# Mutating a helical minibinder against a Cohaesibacter histidine phosphatase family protein

This site on a Cohaesibacter histidine phosphatase family protein mixes two kinds of chemistry. Leucine and alanine side chains lie among acidic and other polar groups, so a binder has to cover nonpolar surface without leaving buried charges unpartnered. All structures and binding changes described here come from computation, not from experiment.

Target sequence: MLVRYLICPEVVADVERAASEQMLSDVAIEQLEIFARSDVLTGISYIFTSEWHGARQAGSVLAEHLTVRPVADPDMNECETMVIAPLPKRGVLDRIGQVFAKPLSGQLEGRETAQDAQDRIAAAYHLAMEQVIARGMRGDVLFVGHGRIGALLQCHLTGQSIGSQADAPLPGHHFAYDWGARKMLHGWRPMHELTTAMFAMPNDG

Starting binder, 80 residues: SSVEEMARRMIRMLEKLLKKLEEIKDASGGFNFTISDEDVQEFIKLLSLYIDYKHEISDENRKRLRDLLYGIRKIIRRSN

Here is the predicted structure of the unmutated complex.
Amino acid sequence: MLVRYLICPEVVADVERAASEQMLSDVAIEQLEIFARSDVLTGISYIFTSEWHGARQAGSVLAEHLTVRPVADPDMNECETMVIAPLPKRGVLDRIGQVFAKPLSGQLEGRETAQDAQDRIAAAYHLAMEQVIARGMRGDVLFVGHGRIGALLQCHLTGQSIGSQADAPLPGHHFAYDWGARKMLHGWRPMHELTTAMFAMPNDG
Amino acid sequence: SSVEEMARRMIRMLEKLLKKLEEIKDASGGFNFTISDEDVQEFIKLLSLYIDYKHEISDENRKRLRDLLYGIRKIIRRSN
Repeated sequence: MLVRYLICPEVVADVERAASEQMLSDVAIEQLEIFARSDVLTGISYIFTSEWHGARQAGSVLAEHLTVRPVADPDMNECETMVIAPLPKRGVLDRIGQVFAKPLSGQLEGRETAQDAQDRIAAAYHLAMEQVIARGMRGDVLFVGHGRIGALLQCHLTGQSIGSQADAPLPGHHFAYDWGARKMLHGWRPMHELTTAMFAMPNDG
Repeated sequence: SSVEEMARRMIRMLEKLLKKLEEIKDASGGFNFTISDEDVQEFIKLLSLYIDYKHEISDENRKRLRDLLYGIRKIIRRSN
């Protein structure tokens, strides 16, 4: 059983909408339609999304082509983005690295720490998978979420420390994970990369 | 309101189940313990209700249900 996690693709910045309410760009929708018809998603039987509009919209586009009803989960929503520590002169990527490398303590009132966020997404993931298993699992599982929370899930699945990864996941990137083997099949790659060359399945037989 | 009342009942049921499973685990010293099929089926039933209704439940009760279910799941997965 394969599990795939897709980061919500490009949204249109609209100053009159909250970050959670941004809509997918026309290019993102086109990319999702091409992705939905690719061999990469053959056998997807379950779709889970965050409650953010872009992720729900992406799930709906994919669900239409895959004949799967998506289920939204608020526990898949993106992490809070507050960065209080002084930034190195290296810019935004270093800021993201600080969040993942040094989880904030729970003493910062009203803010979810990186560890709290990881605990949240791990619970959401494992409970979704328990439901899939209980229903007699008939295919593969797709999650549509966000970059920061998705990176925390990846660390959890691989047993890596928060912030030990150098990869910065981008909108429209996805990873694949073998549930039974507990092994990453591939890390983050963009949807337009439609090759199965890194995804060898010698046991298809 | 009736969905919130159902959520509060589910919380009480999961709290009892978690306590029961923790006692079984602790009595074995945390190793080589078995969870009954009836308790596993109760977990699965409550998990299914949680998934079906979590978007209609208040954030407070939804988060409590999630944490209880995940705690129980960890014990079930450690059992023989």

The binder meets the target with its second and third helices. Each variant is made from the parent, meaning the best design so far, and compared with it. Mutations always refer to the binder.

## H55N

For the binder carrying H55N, predicted association with the target is strongly disfavored relative to the parent. H55, in helix 2, only grazes the target's E51, yet the asparagine variant cannot be placed reliably. So slight a contact does not explain the loss, and the parent stays.

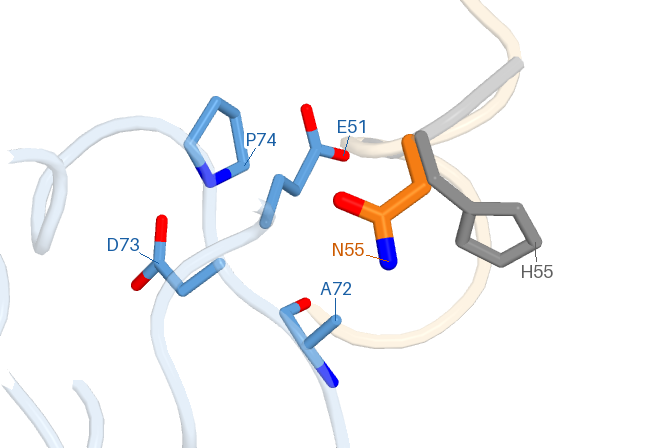
H55N overlaid on the parent's pose near target E51, A72, D73 and P74, with the old side chain gray, the new one orange and target residues blue. Only one of the repeated predictions is pictured each time, with dashes for its possible hydrogen bonds; the text counts only contacts that most of the models share.

## F43Y, I51F and D67N

Consider F43Y, I51F and D67N together. Predicted affinity is raised, and this variant becomes the parent. In helix 2, I51 rests against the target's Q131, while the larger F51 also covers L127 and A128, plausibly burying more nonpolar surface. Y43 brushes target L127 and E130, where F43 had no consistent contact. Position 67, in helix 3, makes no stable contact before or after. Credit cannot be assigned to any one mutation.

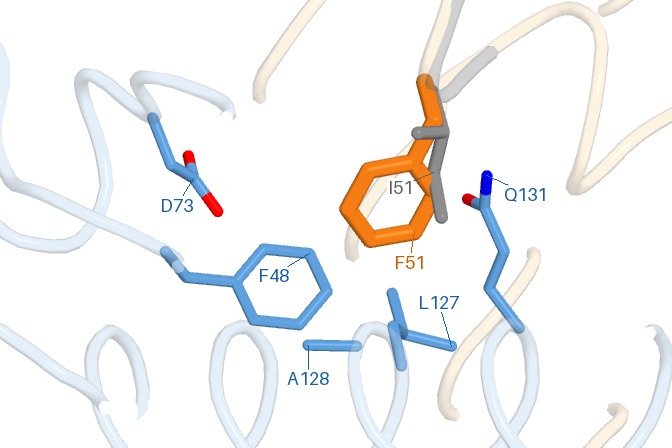
I51F beside target F48, D73, L127, A128 and Q131.

## Y43E

With Y43E, the binder is predicted to grip the target much worse, and the mutation is dropped. Y43 lightly touches the target's L127 and E130, whereas the variant has no dependable binding geometry. A carboxylate here may be repelled by E130.

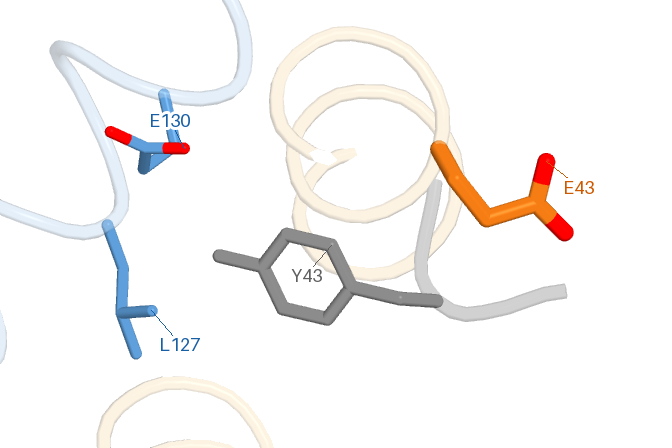
Y43E overlaid on the parent's pose near target L127 and E130.

## Y70K

For the Y70K variant, computed affinity declines sharply, so tyrosine stays. The Y70 ring, in helix 3, lies on the target's A122, A123 and H126. With lysine, the docking is uncertain, perhaps because a flexible, charged chain covers this patch poorly.

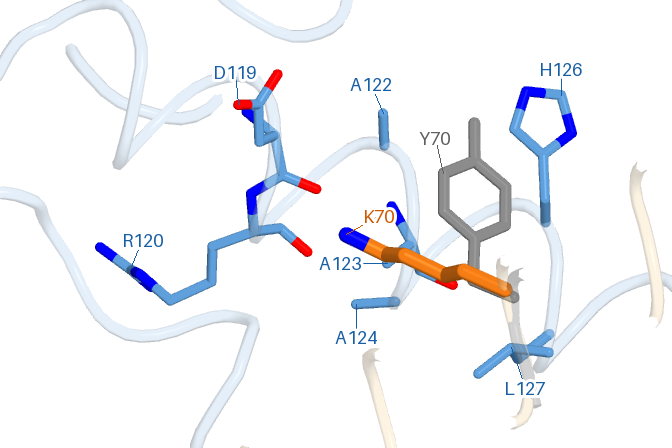
Y70K overlaid on the parent's pose near target D119, R120, A122, A123, H126 and L127.

## K54M and K74L

The K54M and K74L pair helps predicted binding and is carried forward. M54, in helix 2, still leans on the target's D73 but gives up the lysine's salt bridge. In helix 3, neither K74 nor L74 makes a consistent contact. Elsewhere, binder Y50 loses its hydrogen bond to target D75, and binder R77 loses its salt bridge to target E130 and sits near the like-charged target R182. These contacts do not explain the gain.

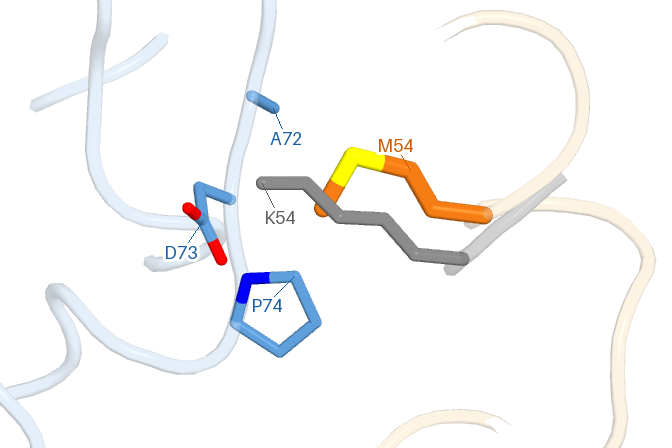
K54M beside target A72, D73 and P74.

## I44F, L69W and R73H

For the binder carrying I44F, L69W and R73H, modelled association is heavily disfavored, and none is kept. In the parent, I44 skims the target's A134, L69 meets L127, and R73 lies along H126 and E130, hydrogen bonding to H126. The variant has no trustworthy placement. Bulky rings may crowd the interface, or histidine may be too short to replace arginine.

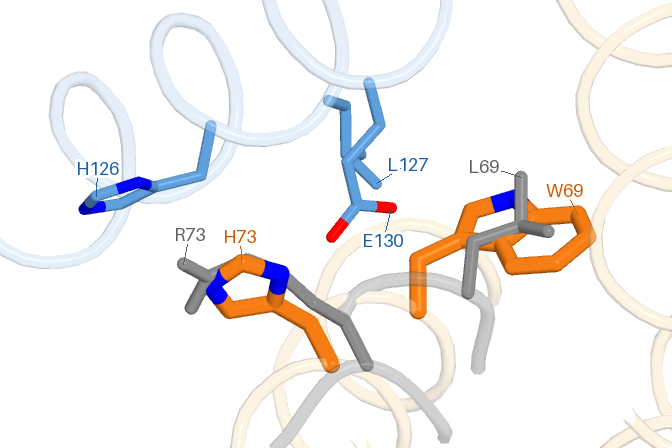
R73H and L69W beside target H126, L127 and E130.

## L47F, D52A and L69I

Consider L47F, D52A and L69I. Expected affinity is greatly lowered, no clear binding mode emerges, and the parent stands. L47 normally nestles against the target's L127, E130 and Q131, D52 forms a salt bridge with R135, and L69 touches L127. Alanine cannot keep that bridge, and the other mutations reshape the side chains around L127, so any could contribute.

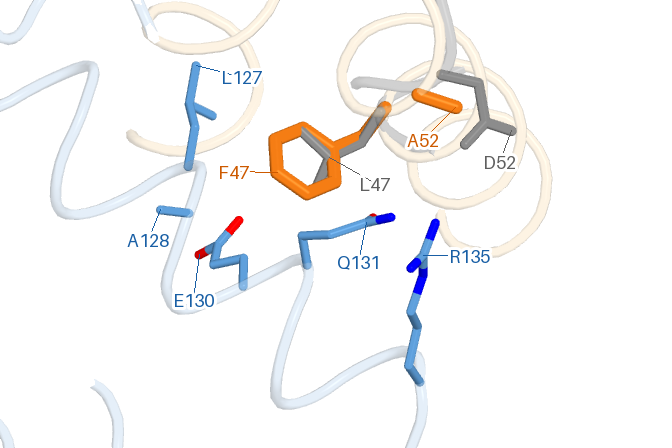
L47F and D52A overlaid on the parent's pose near target L127, A128, E130, Q131 and R135.

## H55M, Y70F and R77E

With H55M, Y70F and R77E, the predicted grip is much worse, and all are discarded. In this parent, H55 rests on the target's A72 and hydrogen bonds to its backbone and to E51, a role methionine is ill suited to fill. Y70F removes the hydroxyl from the ring covering target A122, A123 and H126. R77E might relieve repulsion from target R182, but the variant's position is too uncertain to tell.

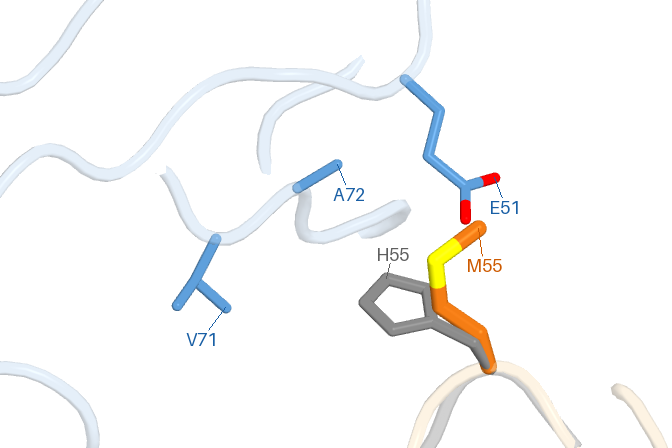
H55M overlaid on the parent's pose near target E51, V71 and A72.

## H55N on the current parent

For the H55N variant of this parent, computed affinity holds steady, and histidine is retained. Asparagine preserves the hydrogen bonds to the target's E51 and A72 backbone, though it no longer nestles against A72. The same mutation was very costly in the starting design, so its effect appears to depend on the rest of the interface.

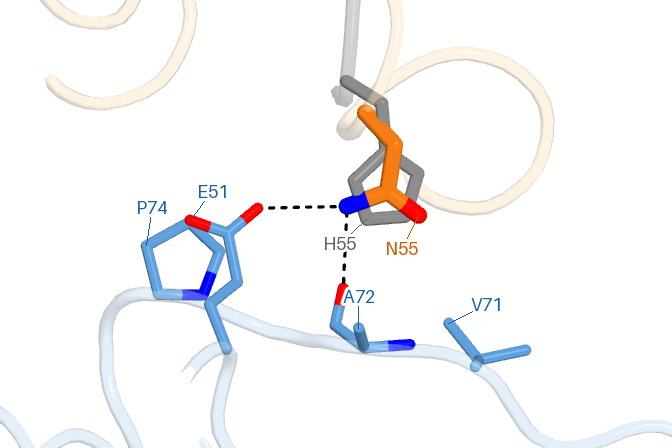
H55N beside target E51, V71, A72 and P74.

## Y43V, L69D and Y70L

The combination of Y43V, L69D and Y70L badly hurts predicted binding and is not adopted. Valine cannot make the hydrogen bond that Y43 now forms with the target's E130. Aspartate puts a charge where L69 meets target L127, and leucine replaces the ring over target A122, A123 and H126. Each is a plausible liability, and the variant finds no well-defined seat.

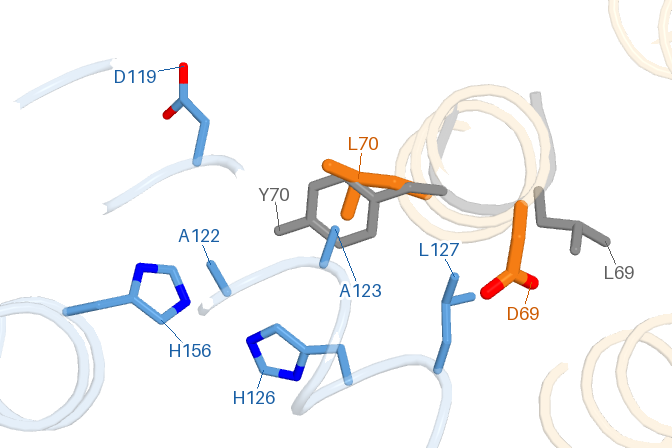
Y70L and L69D overlaid on the parent's pose near target D119, A122, A123, H126, L127 and H156.

## F51Y

For the binder carrying F51Y, predicted association is on par with the parent, which keeps F51. Both rings cover the target's L127, A128 and Q131. Tyrosine adds a hydrogen bond to the A128 backbone but loses contact with target F48. The shared ring seems to matter more than the hydroxyl.

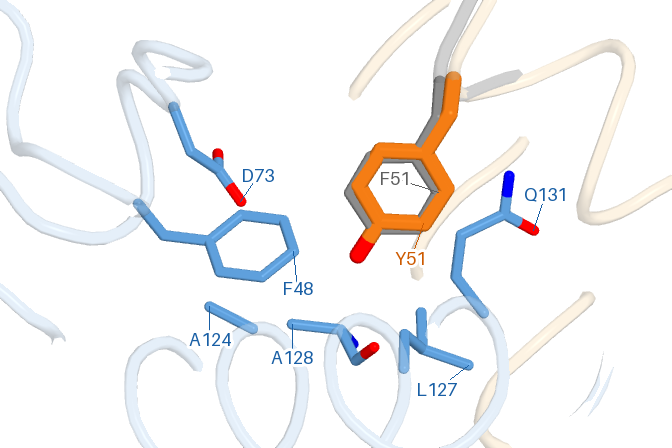
F51Y beside target F48, D73, L127, A128 and Q131.

## L69I

Consider L69I alone. Modelled affinity is lowered, so leucine stays. Both isomers touch the target's L127, leaving no obvious lost contact to blame. Isoleucine branches closer to the backbone and may fit the helix or this surface less well.

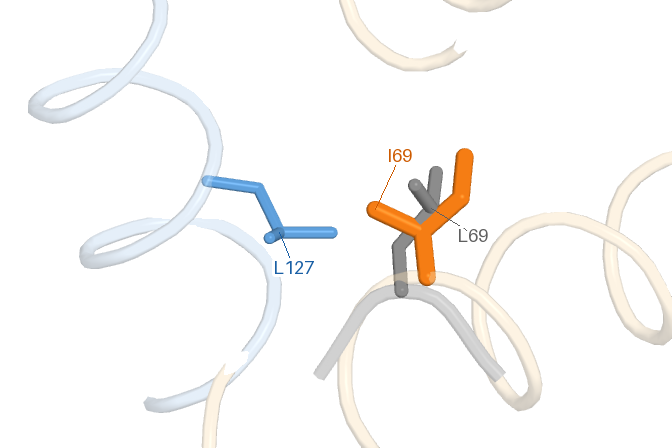
L69I beside target L127.

## H55I

With H55I, the binder is expected to grip the target far worse, and the mutation is set aside. The variant cannot be positioned with any certainty. Isoleucine cannot form the side-chain hydrogen bonds to the target's E51 and A72 backbone that histidine and asparagine both make in this background, a likely cause.

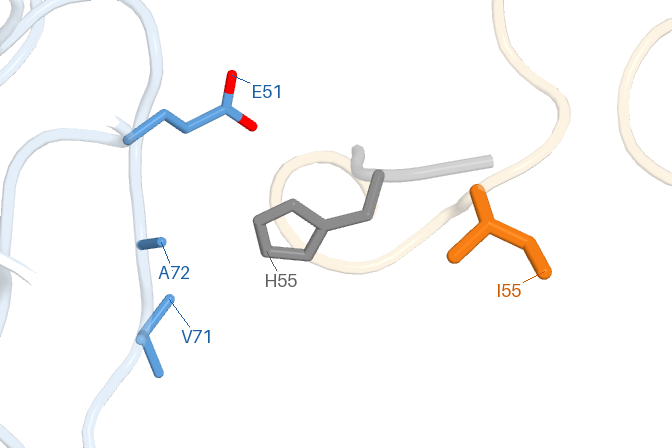
H55I overlaid on the parent's pose near target E51, V71 and A72.

## R73Y

For the R73Y variant, predicted affinity improves, making it the new parent. Like arginine, this helix 3 tyrosine hydrogen bonds to the target's H126 and lies against H126 and E130. The partners are unchanged, so the reason is unclear, though a stiffer ring may hold the same contacts with less loss of flexibility.

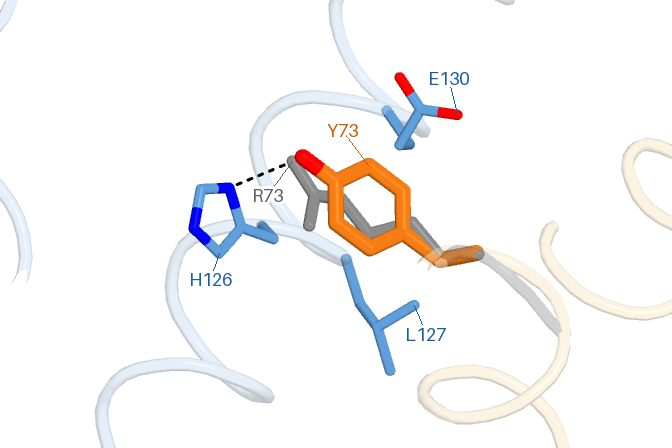
R73Y beside target H126, L127 and E130, with the old binder overlaid on the new pose.

## R62V, N67V and L74V

The R62V, N67V and L74V set severely hurts computed binding and is left behind. In helix 3 of the parent, R62 lies on the target's P74 and forms a salt bridge with D75. N67 now touches target F100, and L74 reaches V92 and L93. The variant's placement is unresolved. Valine cannot keep the salt bridge and may lack the reach or helix propensity these positions need.

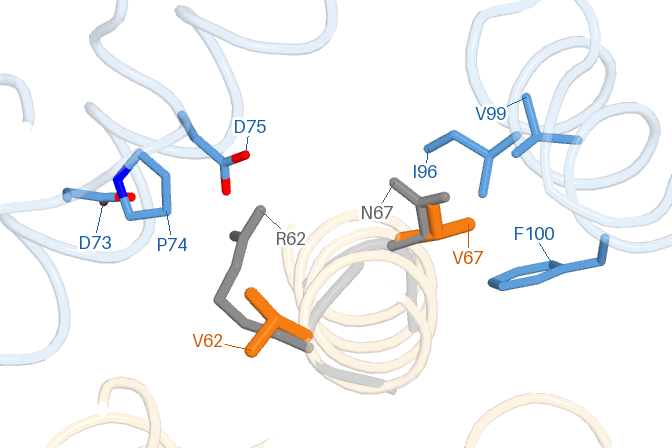
R62V and N67V overlaid on the parent's pose near target D73, P74, D75, I96, V99 and F100.

## F51I and M54K

For the binder carrying F51I and M54K, both returns to starting residues, predicted association is strongly disfavored, and the parent is kept. I51 retains the target's Q131 but loses L127 and A128, while K54 regains the salt bridge to D73. Binder Y43 loses its hydrogen bond to target E130, binder L47 leaves Q131, and binder F31 picks up target L93. The restored ion pair apparently cannot offset the lost coverage, although the two mutations are not separated.

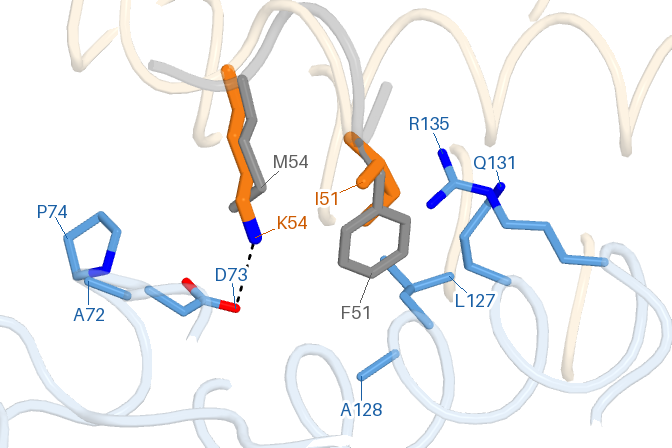
F51I and M54K beside target A72, D73, P74, L127, A128, Q131 and R135.

## The final design

The best design overall carries F43Y, I51F, K54M, D67N, R73Y and K74L. It is predicted to bind far better than the start, with a confidently modelled interface.

Final sequence: SSVEEMARRMIRMLEKLLKKLEEIKDASGGFNFTISDEDVQEYIKLLSLYFDYMHEISDENRKRLRNLLYGIYLIIRRSN

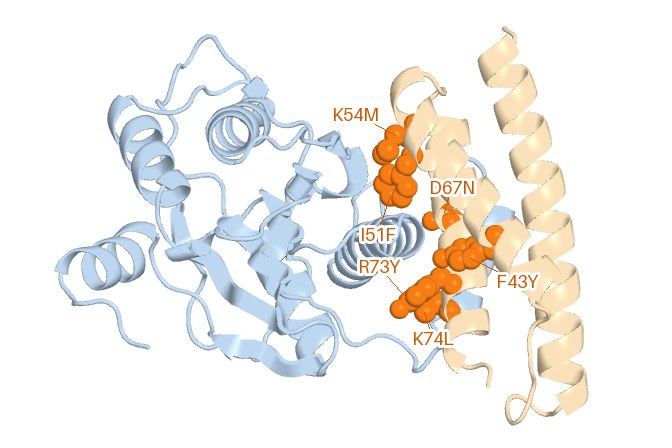
The final complex, with the target pale blue, the binder pale orange and side chains that differ from the start as orange spheres.

## What the target wants from a binder

The predictions favor nonpolar and aromatic coverage of the target helix running from A122 to Q131. Binder L47, F51 and L69 gather around target L127. Position 51 accepts phenylalanine or tyrosine, and position 69 prefers leucine to isoleucine. Tyrosine suits binder position 70, over target I96, A122, A123 and H126, and position 73, against H126 and E130. Binder N67 and L74 extend the interface to target F100, V92 and L93, though neither was tested alone.

Polar partners complete the modelled interface. Binder Y43 hydrogen bonds to target E130, and binder R62 and R66 pair with target D75. Position 55 favors a hydrogen bond donor for the target's A72 backbone, with histidine safer than asparagine. Target D73 appears not to need a salt bridge, since binder M54 serves beside it.

The predictions argue against glutamate at binder position 43, lysine at 70 and isoleucine at 55. Charge or extra bulk at 69 and valine at 62 are also suspect, but on evidence from combined mutations only.